The starting design is a nanobody modelled against an EthD domain-containing protein from Sordariomycetes, where it sits across a mostly helical patch.

Target sequence: MSDPSKGHVRIDHEFAHDYLSYDAGVTLQPCVKASCYFRRKPGVSFDHFTKHWASVHADLTVAAPPFAQYNVLRYVQHHTSPAAKARLAKMGQQVLDFDGCSTLWFRNWDDYEQFFTAPDFSELVADGDLFMDTSSVTVYAGHDMIAFGKGHPGIDTSDGIAQPNTAEG

Starting binder sequence: QVQLVESGGGLVQAGGSLRLSCAASGSTFPPIIMGWYRQAPGKERELVAAINSNDGNTYYADSVKGRFTISRDNAKNTVYLQMNSLKPEDTAVYYCAARRINSFKLYWGQGTQVTVSS

Backbone model:
């Protein structure tokens, strides 16, 4: 049956890369990757938004007890700017209506849930309310499939944070 | 859509006790993380205590550990802060705050004054 509404339909495709072929299987990275998108708080300049996020808010996040307690493996901020948005608009791109994206990696869904439900995570929410529109936060989460390039180096090593999160922070 | 009503503030002598209450009401979603912040004049607002009603986990600021106890009556969507051995440094407006487990939005009460006199 060649009906994609009923399940996966194989087609006669000549694969250039054996590791992407049907028989190679799909390898998802085991870590949960969660991206949180948000907008700048009305009345806050882009300059303050960006700098507070990258400095004070980043430091509070990495130093927070639940960050270490629930094994956050990697924390990355994806920064844009009015200039970057203008470039995309000039190209005719449809762009997300957000001003920033924080991405965190967890060992599993339990760590993800416990991190965001920790009682003192509310301190990060409170700091966020000073510079971002906390009602705009939108989450996309799942697992990466590395189709090309180096994977996150086991997610568990020094690929973006050279050391594990510690209380000395 | 979430309303928080604090009570129990007042004036107390150093060494005394007060119990704050915060009742949450709203149409469809009870807050699961509730807590107390405080703000003294000229100071930044600080998280004092919080509780996750789902698993019972609590948080206390170092300055209040051993003196303050947070608790929750899940049936009434009410959180309590028992404040013992009060010090003049505890003088502040105390704000109840709440959020859903899956939300980054904090709801705030109007605050209640706690004044500890020497």
């Amino acid at each position: 049956m060649s009906d994609p509404s009923k399940g996966h339909v194989r087609i006669d495709h000549e694969f250039a890369h054996d590791y992407l072929s049907y028989d190679a299987g799909v390898t998802l990275q085991p870590c949960v990757k969660a991206s949180c998108y948000f907008r700048r708080k009305p009345g806050v300049s882009f300059d303050h938004f960006t700098k507070h996020w990258a400095s004070v808010h980043a430091d509070l996040t990495v130093a927070a007890p639940p960050f270490a307690q629930y094994n956050v493996l990697r924390y990355v901020q994806h920064h844009t700017s009015p200039a970057a948005k203008a470039r995309l608009a000039k190209m005719g791109q449809q762009v997300l209506d957000f001003d920033g994206c924080s991405t965190l990696w967890f060992r599993n869904w339990d760590d993800y849930e416990q991190f965001f439900t920790a009682p003192d995570f509310s301190e990060l929410v409170a700091d966020g309310d000073l510079f971002m529109d906390t009602s705009s936060v939108t989450v996309y989460a799942g697992h990466d499939m590395i189709a090309f390039g180096k994977g996150h180096p086991g997610i568990d090593t020094s690929d973006g944070i050279a050391q594990p999160n510690t209380a000395e922070g | 859509q979430v309303q928080l009503v604090e009570s129990g503030g007042g004036l107390v002598q150093a060494g005394g006790s007060l119990r704050l209450s915060c009742a949450a009401s709203g149409s469809t979603f009870p807050p699961i993380i509730m807590g107390w912040y405080r703000q003294a004049p000229g100071k930044e607002r600080e998280l004092v205590a919080a509780i996750n009603s789902n698993d019972g986990n609590t948080y206390y600021a170092d300055s209040v550990k051993g003196r303050f106890t947070i608790s929750r009556d899940n049936a009434k969507n009410t959180v309590y802060l028992q404040m013992n051995s009060l010090k003049p440094e505890d003088t502040a407006v105390y704000y109840c705050a709440a959020r859903r487990i899956n939300s980054f939005k904090l709801y705030w009460g109007q605050g209640t004054q706690v004044t500890v006199s020497s």

All structures and outcomes here are computational predictions and may not reflect real binding. Numbering is sequential along each chain and follows no antibody scheme.

The binder's CDR1 places I33 against target T117. In CDR2, A50, N52 and N57 gather around target P119, N52 hydrogen bonds to the T117 backbone, and Y59 rests on D120. Framework L47 meets target D120 and E123, while Y37 bonds to the S122 backbone and touches A126. In CDR3, R99 lies against target F121 and bonds to S122 and the F116 and A118 backbones. Binder I101 meets T117, F104 covers F116, F121 and V137, and L106 reaches V125 and A126. This design begins as the current lead, the one each variant is built on and compared with.

The first variant changes I to K at position 32, N to S at 57, I to G at 101 and K to E at 105; predicted affinity decreases. No reliable placement emerges, so the new contacts are unknown. Shortening binder N57 and I101 may remove cover from target P119 and T117, although the charge changes at the peripheral positions 32 and 105 could also contribute.

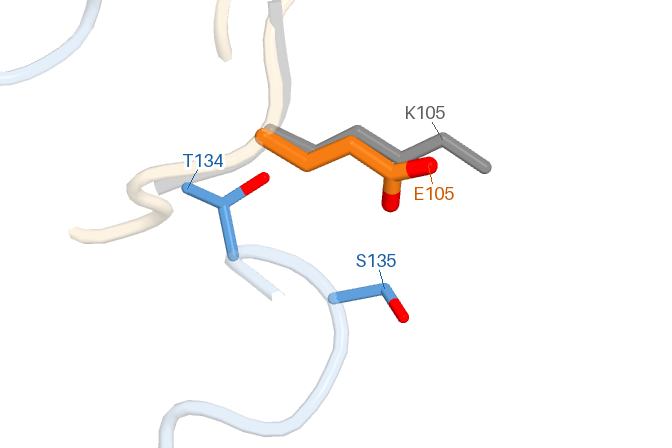
K to E at binder position 105, with the old side chain gray, the new one orange and target T134 and S135 blue. In every panel, a dashed line is a polar contact in that particular model; some don't hold up in repeat predictions, and the text doesn't count them.

Changing D to T at position 55, R to F at 99 and F to W at 104 boosts predicted binding. Binder F99 gives up the arginine's hydrogen bonds and lies against target F121 and V125. W104 keeps the contacts with F116, F121 and V137 and adds a backbone hydrogen bond to T134, while position 55 stays off the interface. Binder Y37 trades its backbone bond for bonds to the S122 and E123 side chains, and I32 meets T117 as I101 draws back. Aromatic rings plausibly suit this nonpolar patch better than a charged group, but no single mutation can be credited. All three carry forward.

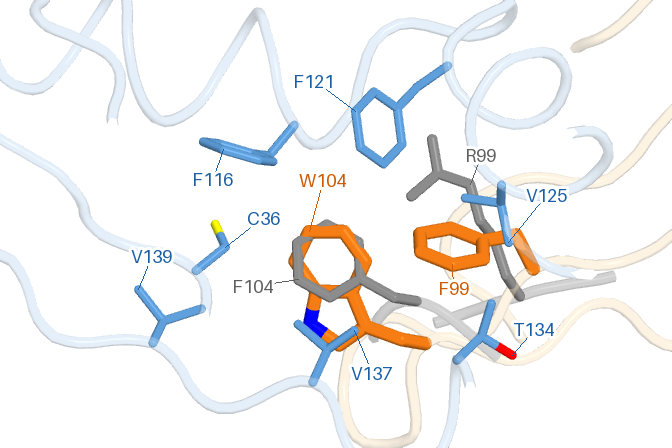
F to W at position 104 and R to F at 99, with target F116, F121, V125, T134 and V137 among the residues drawn.

Taken together, I to F at position 51, N to H at 52 and Y to K at 59 are expected to bind far less tightly than the current lead. The complex cannot be modelled with confidence. Binder I51 only grazes target P119, but the other mutations replace the amide bonded to the T117 backbone and the ring resting on D120. Any attraction between lysine and D120 appears insufficient to rescue the set.

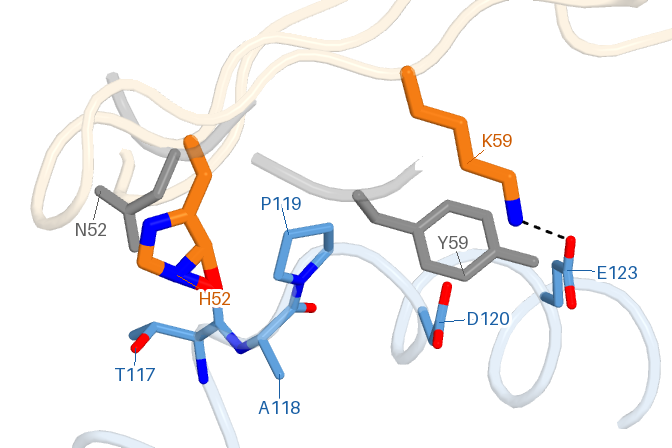
N to H at position 52 and Y to K at 59, with target T117, A118, P119, D120 and E123.

The next variant changes I to V at position 32; predicted affinity roughly matches the current lead. Both branched side chains contact target T117, so the extra carbon of isoleucine seems dispensable. The mutation is not kept.

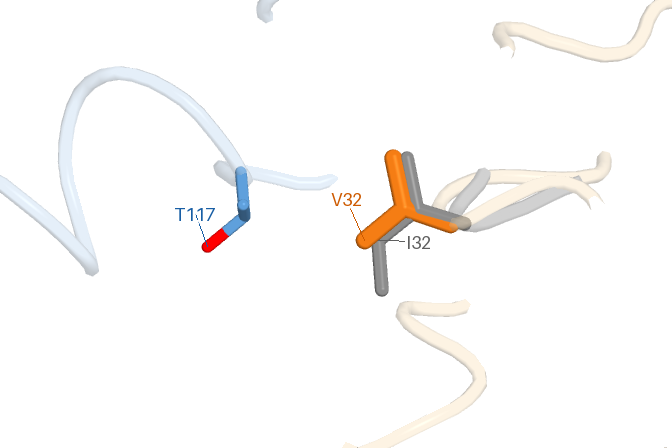
I to V at position 32, with target T117.

Changing I to L at position 101 leaves predicted binding about as it was. Either isomer only brushes target F116 and T117, which may explain why the branching matters little. The current lead stands.

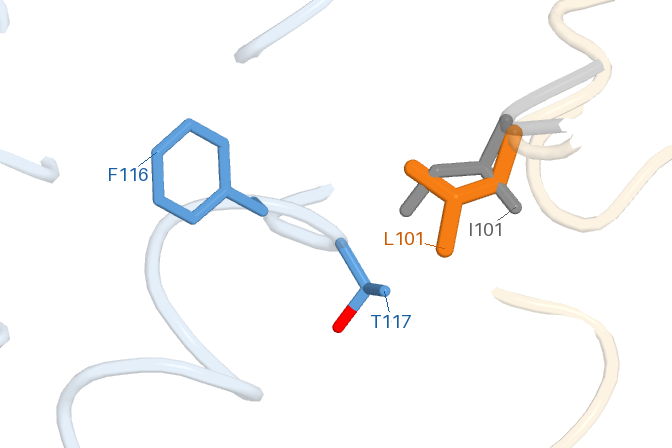
I to L at position 101, with target F116 and T117.

A variant combining N to L at position 52, I to V at 101 and W to I at 104 is expected to bind much more weakly. Its position on the target is uncertain. Leucine cannot make the side-chain hydrogen bond available to binder N52, and isoleucine offers much less surface than W104 for target F116, F121 and V137. Either could account for the loss.

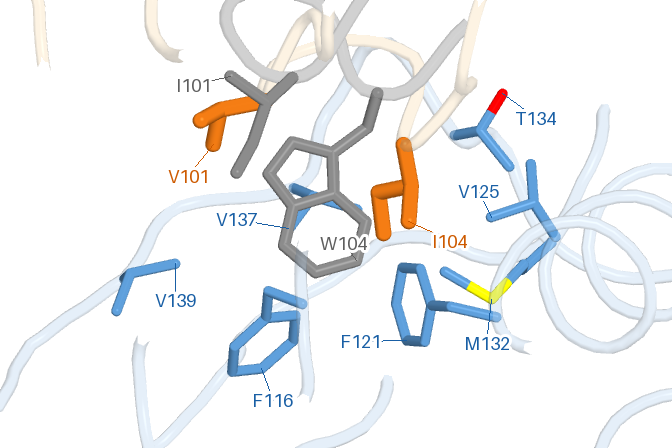
W to I at position 104 and I to V at 101, with target F116, F121, V125, M132, T134, V137 and V139.

With F to S at position 29, predicted affinity increases. Neither residue at this CDR1 position makes steady contact with the target, so the contacts do not explain the gain. An effect on loop shape is possible. S29 joins the current lead.

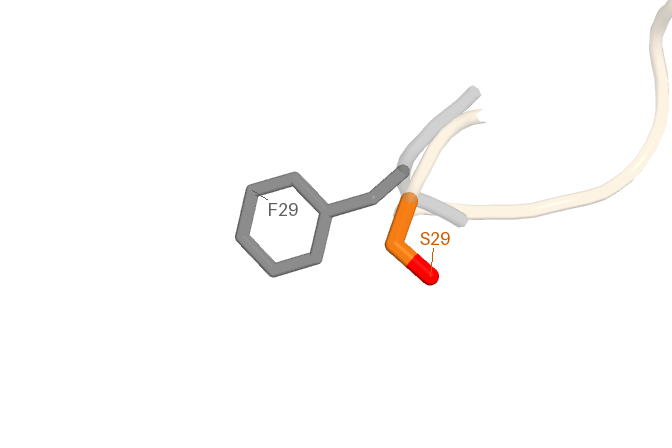
F to S at position 29, with no target residue close enough to draw.

Changing A to F at position 50, T to I at 58, F to V at 99 and L to F at 106 sharply reduces predicted binding. No dependable binding geometry results. Binder A50 and L106 already touch target P119 and A126, so rings there may crowd the interface, while valine may fall short of F121 and V125. Binder T58 has only a glancing contact with P119 to lose.

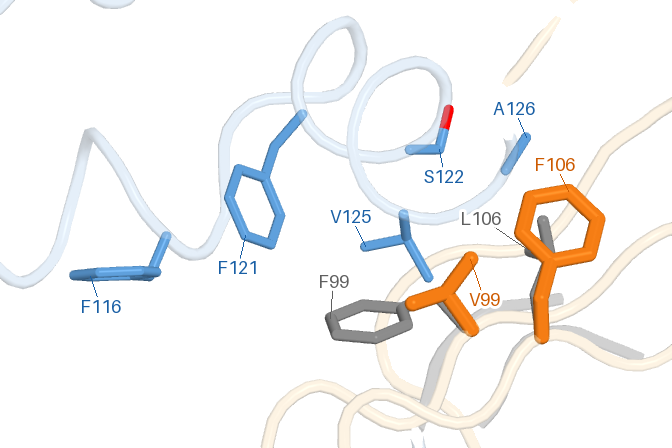
L to F at position 106 and F to V at 99, with target F116, F121, S122, V125 and A126.

Together, I to V at position 32 and N to L at 57 are expected to bind more tightly than the current lead. Binder V32 stays on target T117, L57 stays on P119, and W104 gains side-chain contact with T134. Because valine alone made little difference earlier, the likelier contributor is leucine, a nonpolar partner for the proline ring. Both mutations are kept.

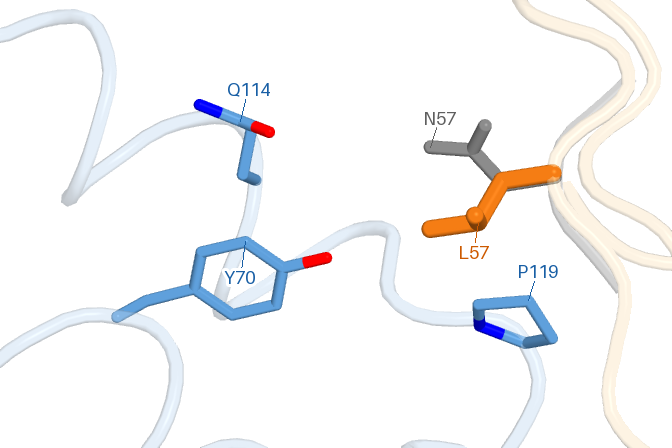
N to L at position 57, with target Y70, Q114 and P119.

Another variant changes V to L at position 32, Y to H at 59, F to M at 99 and L to F at 106; predicted affinity falls steeply. The model finds no convincing fit. All four binder positions contact the target in the current lead, at T117, D120, F121 with V125, and A126 respectively. F106 and the removal of F99 have now appeared together twice with large losses, but their effects cannot be separated.

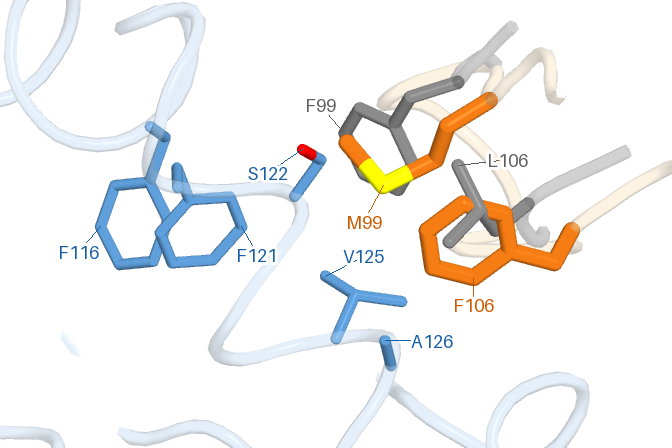
L to F at position 106 and F to M at 99, with target F116, F121, S122, V125 and A126.

Changing L back to N at position 57 reduces predicted binding. Asparagine still touches target P119, so the difference presumably lies in how well a polar amide complements that ring. This isolated mutation supports leucine in the present background, and L57 stays.

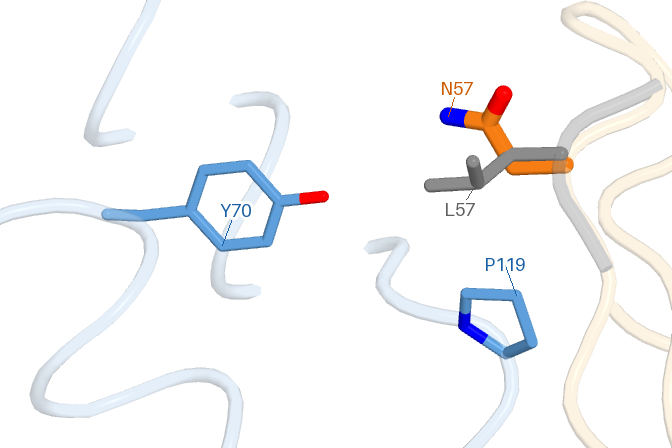
L to N at position 57, with target Y70 and P119.

As a set, L to I at position 57, Y to F at 59, F to G at 99 and I to V at 101 are expected to bind far less tightly. The binder has no well-defined placement. Three mutations are conservative, though they alter residues beside target P119, D120 and T117. Glycine removes the whole side chain facing F121 and V125, making it the likeliest cause, though an unproven one.

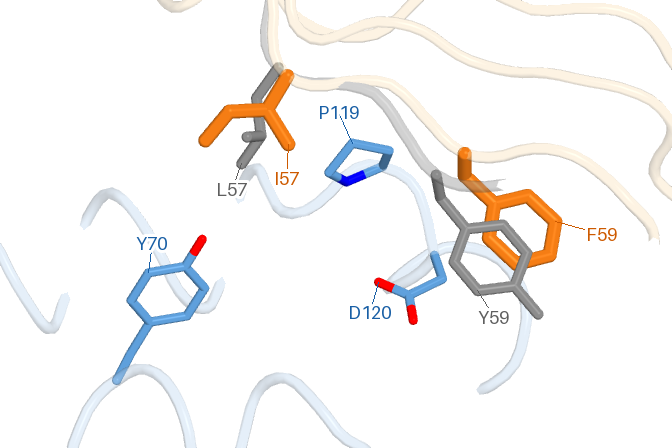
Y to F at position 59 and L to I at 57, with target Y70, P119 and D120.

The next variant changes L to V at position 57, Y to L at 59 and S to Y at 103; predicted affinity decreases greatly. Binder V57 still meets target P119, L59 touches P119 and D120, and Y103, like the serine, only skims T134 and S135. However, binder L47 loses D120 and W104 loses its side-chain contact with T134. The smaller CDR2 residues may seat the binder less well.

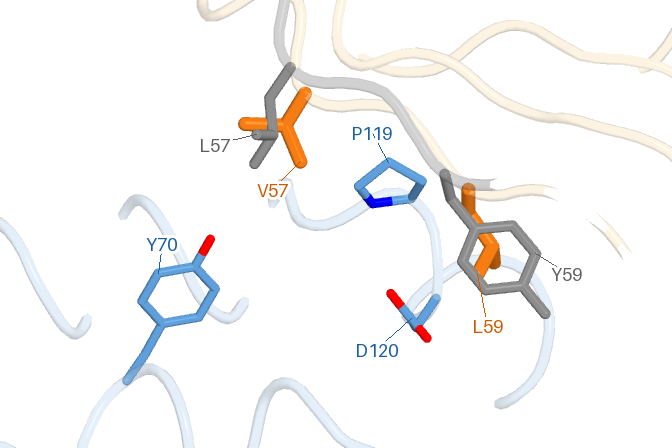
Y to L at position 59 and L to V at 57, with target Y70, P119 and D120.

Changing S to P at position 53, L to N at 57, R to Q at 100 and I to L at 101 improves predicted binding. Binder positions 53 and 100 have no steady target contact before or after, N57 remains on P119, and L101 brushes only F116. The contacts do not explain the gain. Earlier, N57 alone was unfavorable and L101 alone was neutral, which points to P53, Q100 or the combination, perhaps through a stiffer CDR2 or a less positive CDR3. All four carry forward.

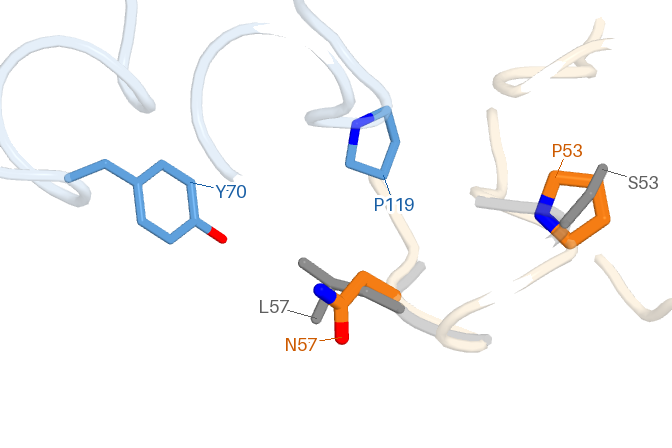
L to N at position 57 and S to P at 53, with target Y70 and P119.

Taken alone, I to F at position 33 is expected to bind much less tightly than the current lead. Binder I33 fits against target T117, A118 and P119. The phenylalanine keeps P119 but exchanges the others for F121 and S122, and binder Y37 loses both its hydrogen bond and its packing with E123. The ring appears too bulky for this central site.

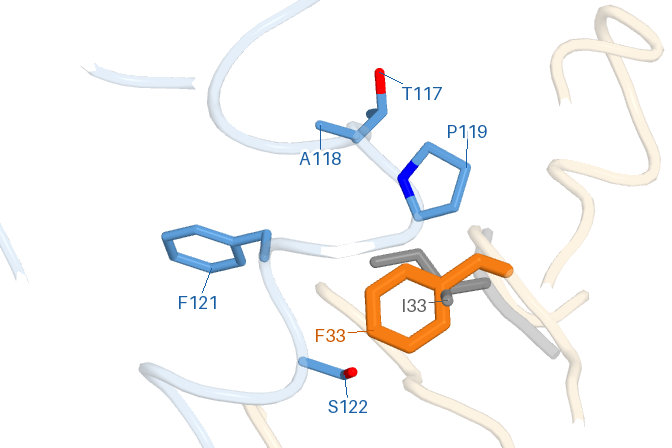
I to F at position 33, with target T117, A118, P119, F121 and S122.

A further variant changes P to G at position 30 and N to G at 54; predicted affinity drops substantially. Neither position touches the target steadily, before or after. Yet binder V32 leaves target T117 and Y37 loses its packing against E123, although W104 gains V125. Glycines may loosen the loops that position the contact residues.

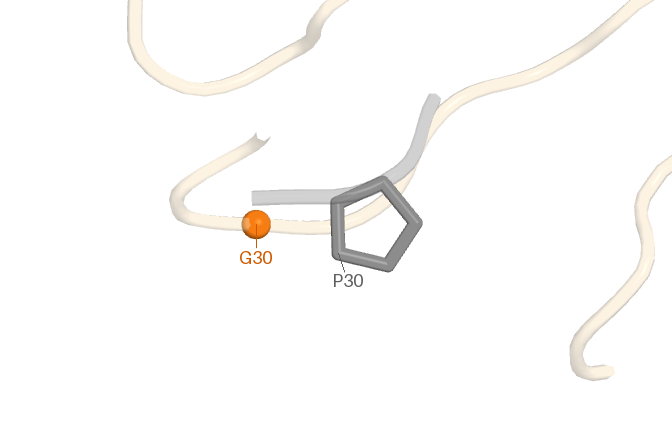
P to G at position 30, with the old binder laid onto the new pose and no target residue close enough to draw.

Changing I to L at position 51, T to S at 58 and F to L at 99 greatly reduces predicted binding. Positions 51 and 58 still only graze target P119, and L99 still meets F121 and V125, so the contacts do not explain the loss. Leucine may fill that site less fully than a ring, or the CDR2 mutations may weaken the loop's support.

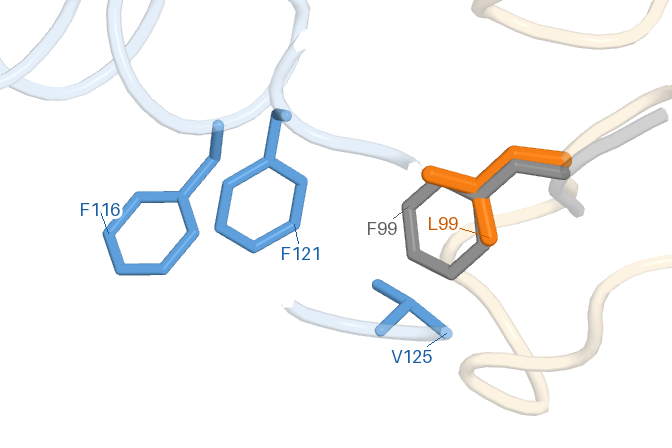
F to L at position 99, with target F116, F121 and V125.

On its own, P to G at position 30 is expected to bind less tightly than the current lead. The position remains off the interface, but binder Y37 again loses its packing against target E123, while I33 gains F121 and L106 gains V125. Proline may help hold CDR1 in shape. The loss is smaller than with both glycines, suggesting that the mutation at 54 added to it.

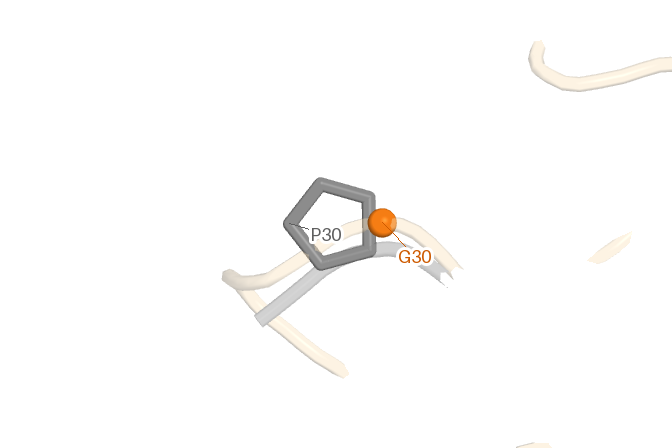
P to G at position 30, with no target residue close enough to draw.

The best design overall is the current lead, which has a confidently modelled interface and is predicted to bind far better than the start. It carries S29, V32, P53, T55, F99, Q100, L101 and W104, with position 57 back at asparagine.

Final binder sequence: QVQLVESGGGLVQAGGSLRLSCAASGSTSPPVIMGWYRQAPGKERELVAAINPNTGNTYYADSVKGRFTISRDNAKNTVYLQMNSLKPEDTAVYYCAAFQLNSWKLYWGQGTQVTVSS

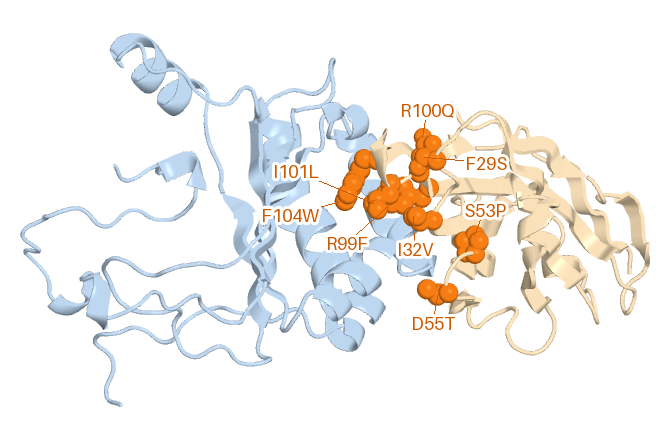
The final complex, with the target pale blue, the binder pale orange and side chains that differ from the start as orange spheres.

For this target, the predictions favor aromatic cover of the nonpolar patch: binder F99 against target F121 and V125, and W104 against F116, F121, T134 and V137. Neither is tested alone, but every variant replacing either fares much worse. Around target T117 to P119, they favor compact side chains, with V or I at binder position 32, I at 33 and A at 50. At 57, leucine suits P119 better in the one direct comparison, although the best design uses asparagine.

The favored designs also keep binder N52 bonded to the target's T117 backbone, Y37 bonded to S122 and E123, L47 and Y59 against D120, and L106 against A126. The clearest mutations to avoid are phenylalanine at 33 and glycine at 30. Rings at 50 or 106, replacements at 52 or 59, and glycine at 54 are also suspect, on evidence from combined mutations only. Residues outside the interface matter as well, since the predictions favor S29 and P30 although neither steadily touches the target.